Design review of a minibinder against a Paenibacillus thioredoxin

The target is a thiol-disulfide isomerase/thioredoxin from Paenibacillus. Its binding site combines a tryptophan-bearing loop, acidic side chains on nearby helices, and a loop with accessible backbone.

Target sequence: MNRIDNQQQFQDEIAQDKYTIMKFDATWCPDCKNLDRFIGDIVSEHKDKSFFAVDSEQFDTLAEKYDVRGIPSLLVFRNGQKLDHLHSKFAKTPTQIREYLNKLAVSSAGK

Starting binder, 77 residues: SPEEAYREHMRELERVMREVFERFAERWARKGPTEEQLRRFAREFRRFWRRMKSLPPEEFRRMLMAFMEHFEREHLQ

The two are predicted to dock like this:
Amino acid sequence: MNRIDNQQQFQDEIAQDKYTIMKFDATWCPDCKNLDRFIGDIVSEHKDKSFFAVDSEQFDTLAEKYDVRGIPSLLVFRNGQKLDHLHSKFAKTPTQIREYLNKLAVSSAGK
Amino acid sequence: SPEEAYREHMRELERVMREVFERFAERWARKGPTEEQLRRFAREFRRFWRRMKSLPPEEFRRMLMAFMEHFEREHLQ
Repeated sequence: MNRIDNQQQFQDEIAQDKYTIMKFDATWCPDCKNLDRFIGDIVSEHKDKSFFAVDSEQFDTLAEKYDVRGIPSLLVFRNGQKLDHLHSKFAKTPTQIREYLNKLAVSSAGK
Repeated sequence: SPEEAYREHMRELERVMREVFERFAERWARKGPTEEQLRRFAREFRRFWRRMKSLPPEEFRRMLMAFMEHFEREHLQ
């Protein structure tokens, strides 16, 4: 999963006319490390979406702006707008992440 | 009530923080952290608290343990 390197990149990626998933994490976070073990396969199942990891400590102002509580958190963007937020307590298992992202794909298709 | 649930949650987090800080207290005291290292800890812990204070207490404990170990390794070695 590609990482956000600077603020401008974050803004450019969320502005795309497609779902962009921002995973907020931290290097010390044990749940983030566990998610990283399986998230790659799930990302490959969702080629219609963009995925980026965001270090919540490096980008504290973004984490604050978008109300990141607990990590890892998955935030959904499109056309510069935050559309949804998968909070960390619901982002523990492959099943939880797959079901969440599949609902987004169905909702997007219905537009 | 939501207010009572919130207060109980905060009491549980305070208990966890005391327990975790106690596990590190003597070891960190022996390392003799500088004023700058303590100010850095305060800043980083404030961010940690803001992000993690809504977690269930056992998850909060796991995260706080990892945060403390990381800070120690990166800044107090």

All structures and outcomes here come from computation, with nothing measured. Initially, binder helices 2 and 3 surround target Trp28, while helix 2 also reaches target Asp60, Glu64 and Gly70. Each round mutates the reference, meaning the best design so far, and mutations carry forward only where stated.

Round 1, p.Arg62Asn + p.Met63Tyr + p.His70Ile, underperforms severely in silico. In the reference, these helix 3 residues supply a salt bridge to target Asp31 and cover the stretch from Trp28 to Asp31. The variant cannot be placed reliably on the target, so its contacts are unknown.

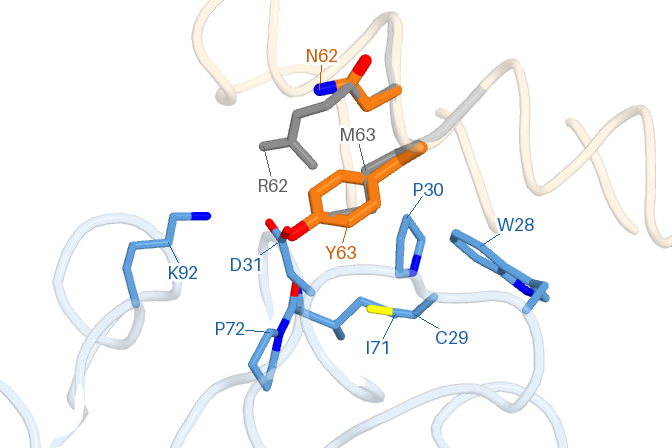
Mutations p.Met63Tyr + p.Arg62Asn are overlaid on the earlier pose near target Trp28 and Asp31, with old side chains gray, new ones orange and target residues blue. These views use one predicted model apiece and draw its polar contacts as dashes; a bond that most other predictions lack is treated as absent in the text.

Round 2 introduces p.Met63His + p.Ala66Trp + p.His70Asn and also underperforms by a wide margin. All three original residues touch target Trp28, and again no dependable binding geometry emerges. This face of helix 3 may tolerate such changes in size and polarity poorly.

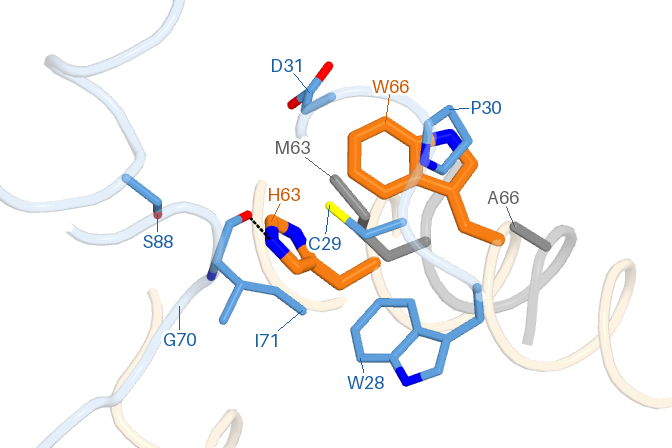
Mutations p.Met63His + p.Ala66Trp appear with target Trp28 and Pro30.

With p.Arg51Ile + p.Met63Val + p.Phe67Arg, round 3 outperforms the reference in silico and replaces it. On helix 2, position 51 gives up salt bridges to target Asp60 and Glu64, gains contact with Ser56 and keeps its backbone hydrogen bond to Gly70. Binder Arg67 still lies against target Trp28 and adds a salt bridge to Glu57, while the smaller Val63 reaches only Trp28. This round alone cannot divide the credit.

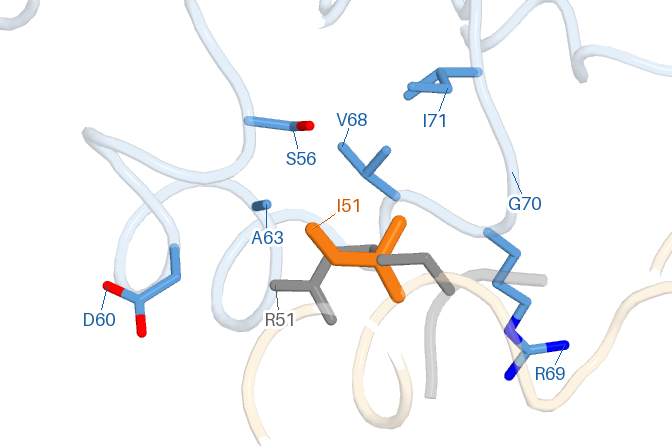
Mutation p.Arg51Ile is shown with target Ser56, Asp60 and Gly70.

Round 4, p.Ser54Phe, performs about level with the reference and is not kept. In the binder loop after helix 2, serine and phenylalanine both rest against target Arg69, and the ring brings no evident benefit.

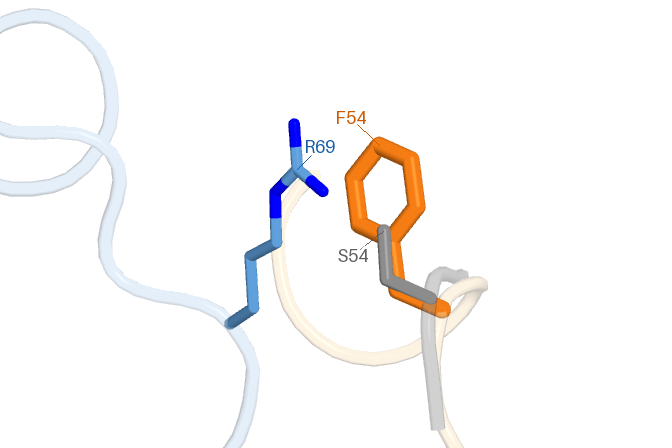
Mutation p.Ser54Phe sits beside target Arg69.

Round 5 makes the reversion p.Val63Met, which outperforms in silico and is carried forward. Where valine meets only target Trp28, methionine also reaches Cys29 and Asp31, suggesting that a long, flexible hydrophobic chain fits this surface better. The gain in round 3 therefore seems to come from binder position 51, 67 or both.

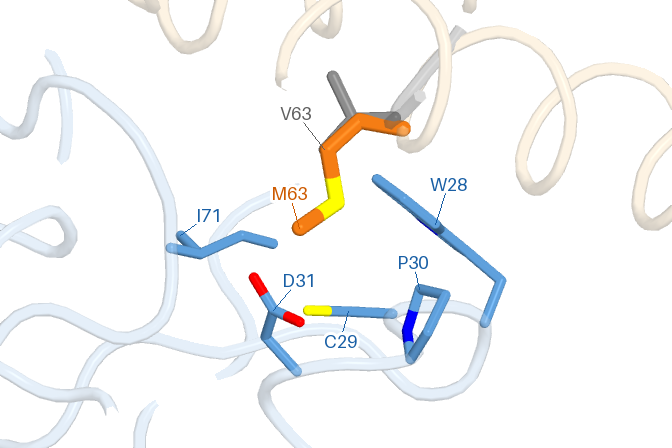
Mutation p.Val63Met faces target Trp28, Cys29 and Asp31.

In round 6, p.Arg67Gln underperforms heavily. Glutamine preserves the contact with target Trp28 but loses the salt bridge to Glu57. As the only mutation, it points to that charge pair as an important source of predicted affinity.

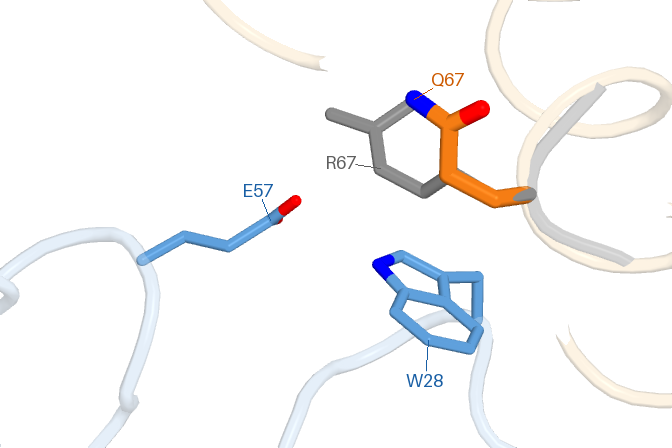
Mutation p.Arg67Gln is drawn with target Trp28 and Glu57.

Round 7 combines p.Ile51Leu + p.Ser54Phe + p.Leu55Glu, outperforms in silico and becomes the reference. Binder Leu51 retains target Ser56 and the Gly70 hydrogen bond while reaching Val68 and Ile71, perhaps because its branch lies farther from the backbone. In the binder loop, Phe54 and Glu55 keep their predecessors' target partners, Arg69 and Gly70. Binder Arg47 gains contact with target Glu57, and binder Met52 draws away from target Trp28 and Ile71. Leucine is a plausible contributor, but its effect is not isolated.

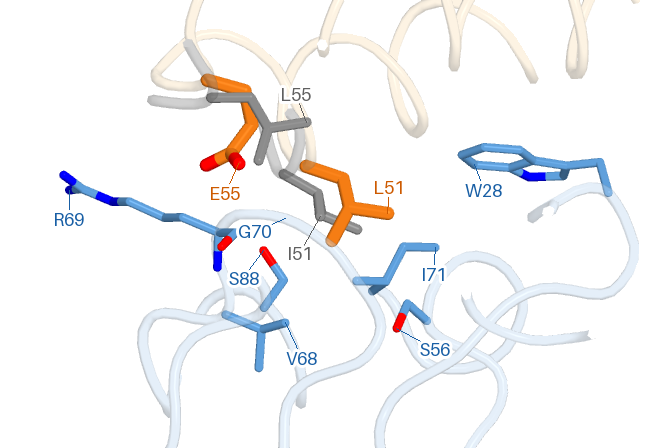
Mutations p.Ile51Leu + p.Leu55Glu appear with target Val68, Gly70 and Ile71.

Round 8, p.Phe54Asp + p.Ala66Ile + p.Arg67Trp, underperforms greatly. Binder Asp54 forms a salt bridge to target Arg69, and Ile66 adds contact with target Trp28. Binder Trp67 stays against that tryptophan but cannot pair with target Glu57, a loss that round 6 suggests is costly.

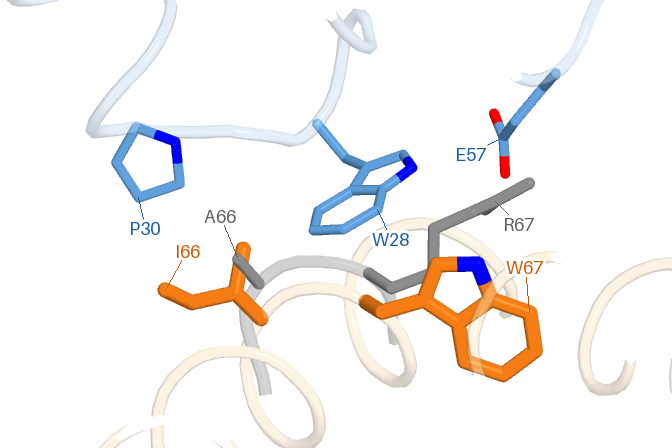
Mutations p.Arg67Trp + p.Ala66Ile are shown with target Trp28, Pro30 and Glu57.

For round 9, p.Phe48Met + p.Phe54Asp + p.Glu55Asn gives a design that underperforms sharply in silico. On helix 2, Met48 still meets target Trp28, though without an aromatic ring. Binder Asp54 again pairs with target Arg69, while Asn55 only grazes target Gly70. Lost aromatic packing or a looser loop could be responsible.

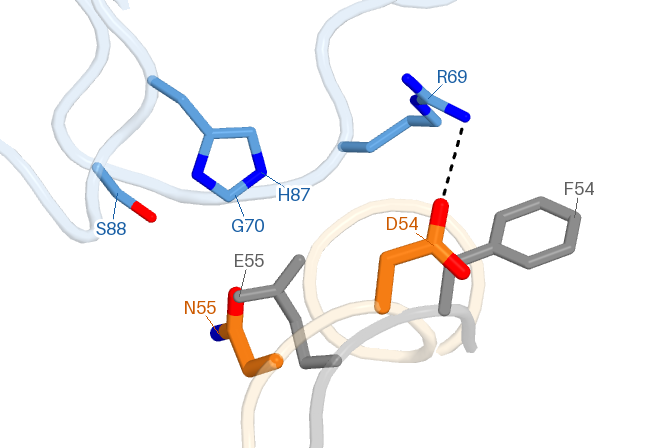
Mutations p.Glu55Asn + p.Phe54Asp lie near target Arg69, Gly70 and Ser88.

Round 10 brings p.Leu51Ile + p.Arg62His + p.Ala66Met and underperforms by a large margin. Binder Ile51 keeps target Ile71 and the backbone hydrogen bond but loses Ser56 and Val68. Binder position 62 exchanges its salt bridge to target Asp31 for contact with Pro30, which position 66 touches before and after. Poorer packing and the missing charge pair may both matter.

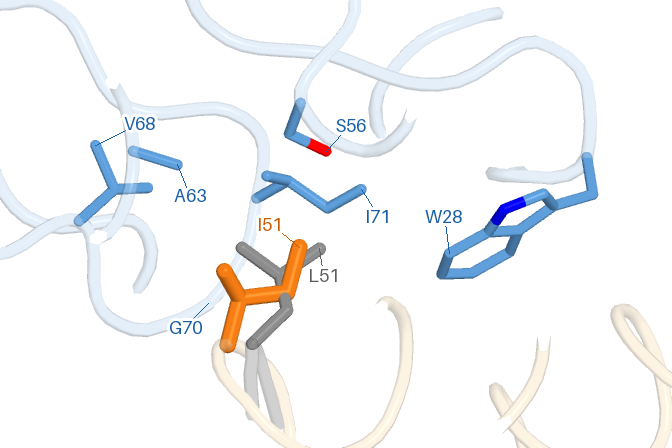
Mutation p.Leu51Ile is drawn among target Ser56, Val68 and Ile71.

In round 11, p.Glu44Arg + p.Leu51Arg + p.Phe54Asp underperforms the reference. Binder position 44 stays peripheral. New salt bridges join binder Arg51 to target Asp60 and Glu64, and binder Asp54 to target Arg69. However, position 51 leaves target Ser56 and Ile71, and binder Arg47 loses its own bridge to Asp60, so the arginines may be competing for one partner.

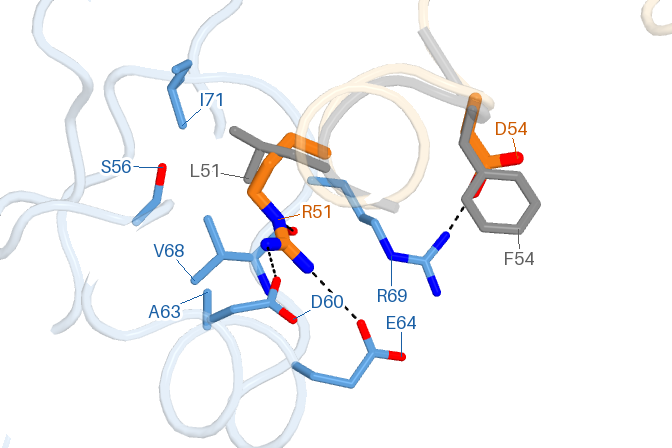
Mutations p.Leu51Arg + p.Phe54Asp appear with target Asp60, Glu64 and Arg69.

Round 12, p.Leu51Arg + p.Glu55Gln + p.Arg67Phe, likewise underperforms in silico. Binder Arg51 again takes the place of Arg47 in pairing with target Asp60, and Phe67 forfeits the bridge to target Glu57. A new hydrogen bond from binder Gln55 to the backbone of target Arg69 apparently does not compensate.

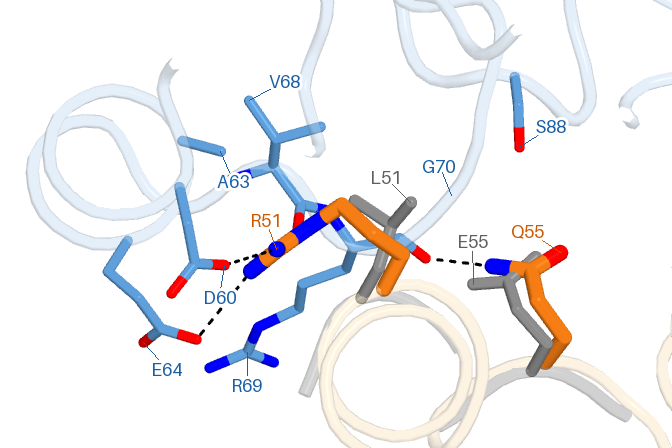
Mutations p.Leu51Arg + p.Glu55Gln are shown with target Asp60, Glu64 and Arg69.

The round 13 variant, p.Glu55Leu + p.Glu59Gly + p.Arg62Gln, underperforms. Binder Leu55 maintains contact with target Gly70. On helix 3, Gly59 removes a negative charge near target Asp31, but Gln62 gives up the salt bridge to that same residue. That loss, or glycine's low helix propensity, may outweigh any relief from repulsion.

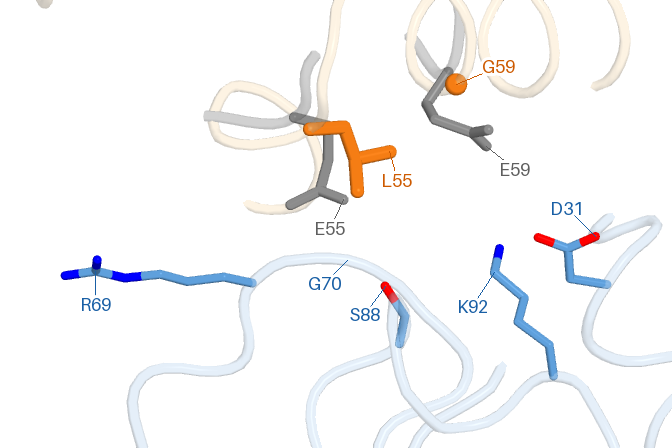
Mutations p.Glu55Leu + p.Glu59Gly are drawn with target Asp31, Gly70 and Lys92.

Round 14 makes p.Arg50Pro, which roughly matches the reference in silico and is not adopted. A salt bridge from helix 2 to target Asp60 gives way to a glancing contact with Val68. The bridge seems dispensable, possibly because binder Arg47 also engages Asp60.

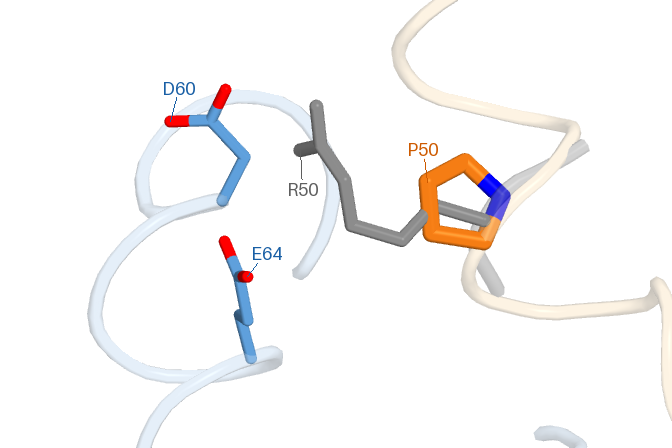
Mutation p.Arg50Pro appears with target Asp60 and Glu64.

With p.Arg23Glu + p.Leu51Arg + p.Met52Phe, round 15 underperforms. Position 23, on helix 1, has no stable target contact either way, while binder Phe52 meets target Trp28, Gly70 and Ile71 more fully than methionine does. Binder Arg51 bonds to target Asp60 and the Val68 backbone but loses Ser56, Ile71 and the Gly70 hydrogen bond, which may explain the decline.

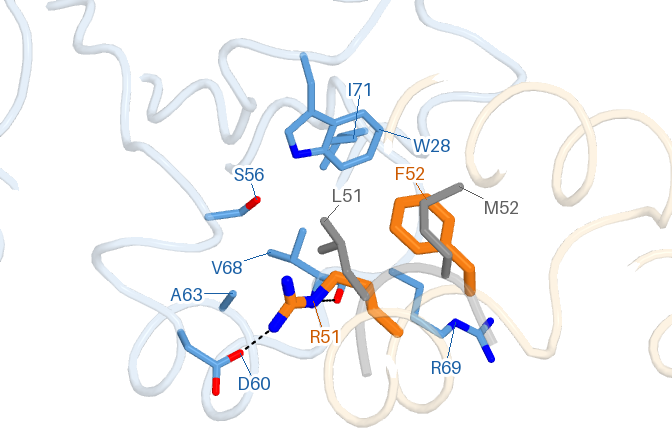
Mutations p.Leu51Arg + p.Met52Phe sit near target Trp28, Asp60 and Ile71.

Round 16, p.Phe54Asp + p.Glu59Asp + p.Arg67Phe, underperforms in silico. Binder Asp54 pairs with target Arg69, and the shorter Asp59 no longer sits close to target Asp31. Both look favorable electrostatically, so suspicion falls on binder Phe67, which retains target Trp28 but drops the Glu57 bridge.

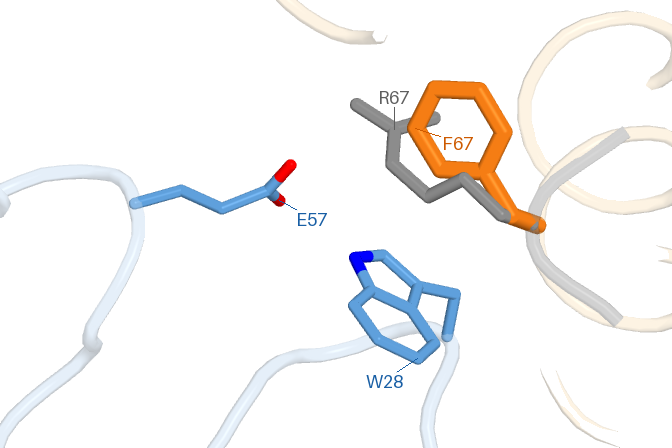
Mutation p.Arg67Phe is shown with target Trp28 and Glu57.

In round 17, p.Glu44Ala underperforms the reference. Both side chains at this helix 2 position merely brush target Glu57, so the contacts do not explain the result.

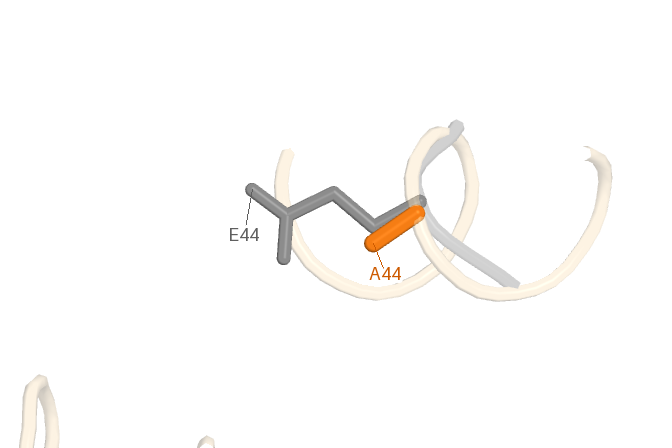
Mutation p.Glu44Ala appears with no target residue near enough to draw.

Round 18 applies p.Arg47Ala + p.Arg50Pro + p.Arg73Glu and underperforms in silico. On helix 3, Glu73 removes a like charge near target Lys33 without forming a lasting contact. Binder positions 47 and 50 both lose their salt bridges to target Asp60. Since Pro50 alone is tolerated, leaving Asp60 without either arginine is a plausible cause.

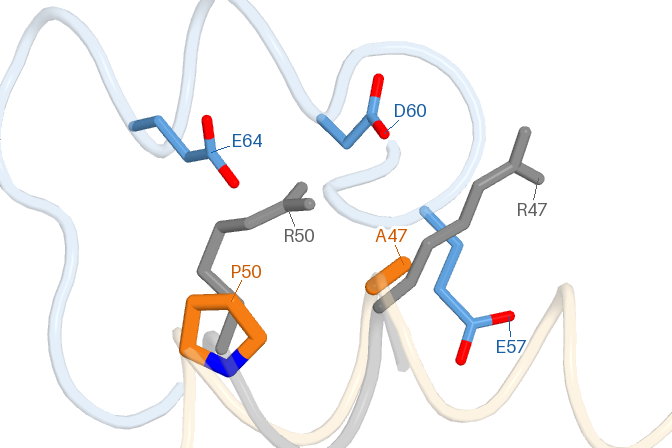
Mutations p.Arg47Ala + p.Arg50Pro are drawn with target Glu57, Asp60 and Glu64.

The best design is the round 7 reference, which far outperforms the start in silico and differs from it by p.Arg51Leu + p.Ser54Phe + p.Leu55Glu + p.Phe67Arg.

Final sequence: SPEEAYREHMRELERVMREVFERFAERWARKGPTEEQLRRFAREFRRFWRLMKFEPPEEFRRMLMARMEHFEREHLQ

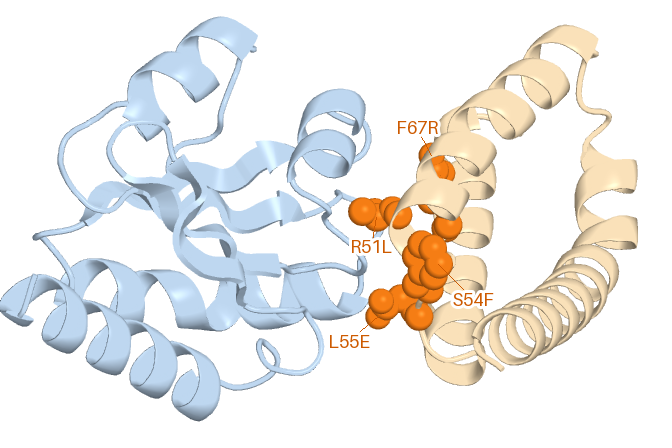
The whole final complex shows the target in pale blue, the binder in pale orange and the side chains that differ from the start as orange spheres.

The predictions favor a binder that surrounds target Trp28 and pairs with the nearby acidic residues. The clearest evidence supports arginine at binder position 67, touching target Trp28 while bridging to Glu57, and methionine at 63, lying along target Trp28 to Asp31. Combined mutations give less direct support for leucine at 51, set against target Ser56, Val68 and Ile71 with its backbone bonded to Gly70. They also suggest keeping binder Phe48 against target Trp28, Arg47 opposite target Asp60 and Arg62 opposite target Asp31. Binder position 50 appears more forgiving, whereas Glu44 is preferred to alanine for unclear reasons.

The predictions disfavor removing the positive charge at binder position 67 or shortening 63 to valine. Returning arginine to 51, placing aspartate at 54 and enlarging Ala66 occur only in underperforming designs, though always alongside other mutations. On this target, an added salt bridge is not enough to expect tighter binding when existing packing or charge pairs are lost with it.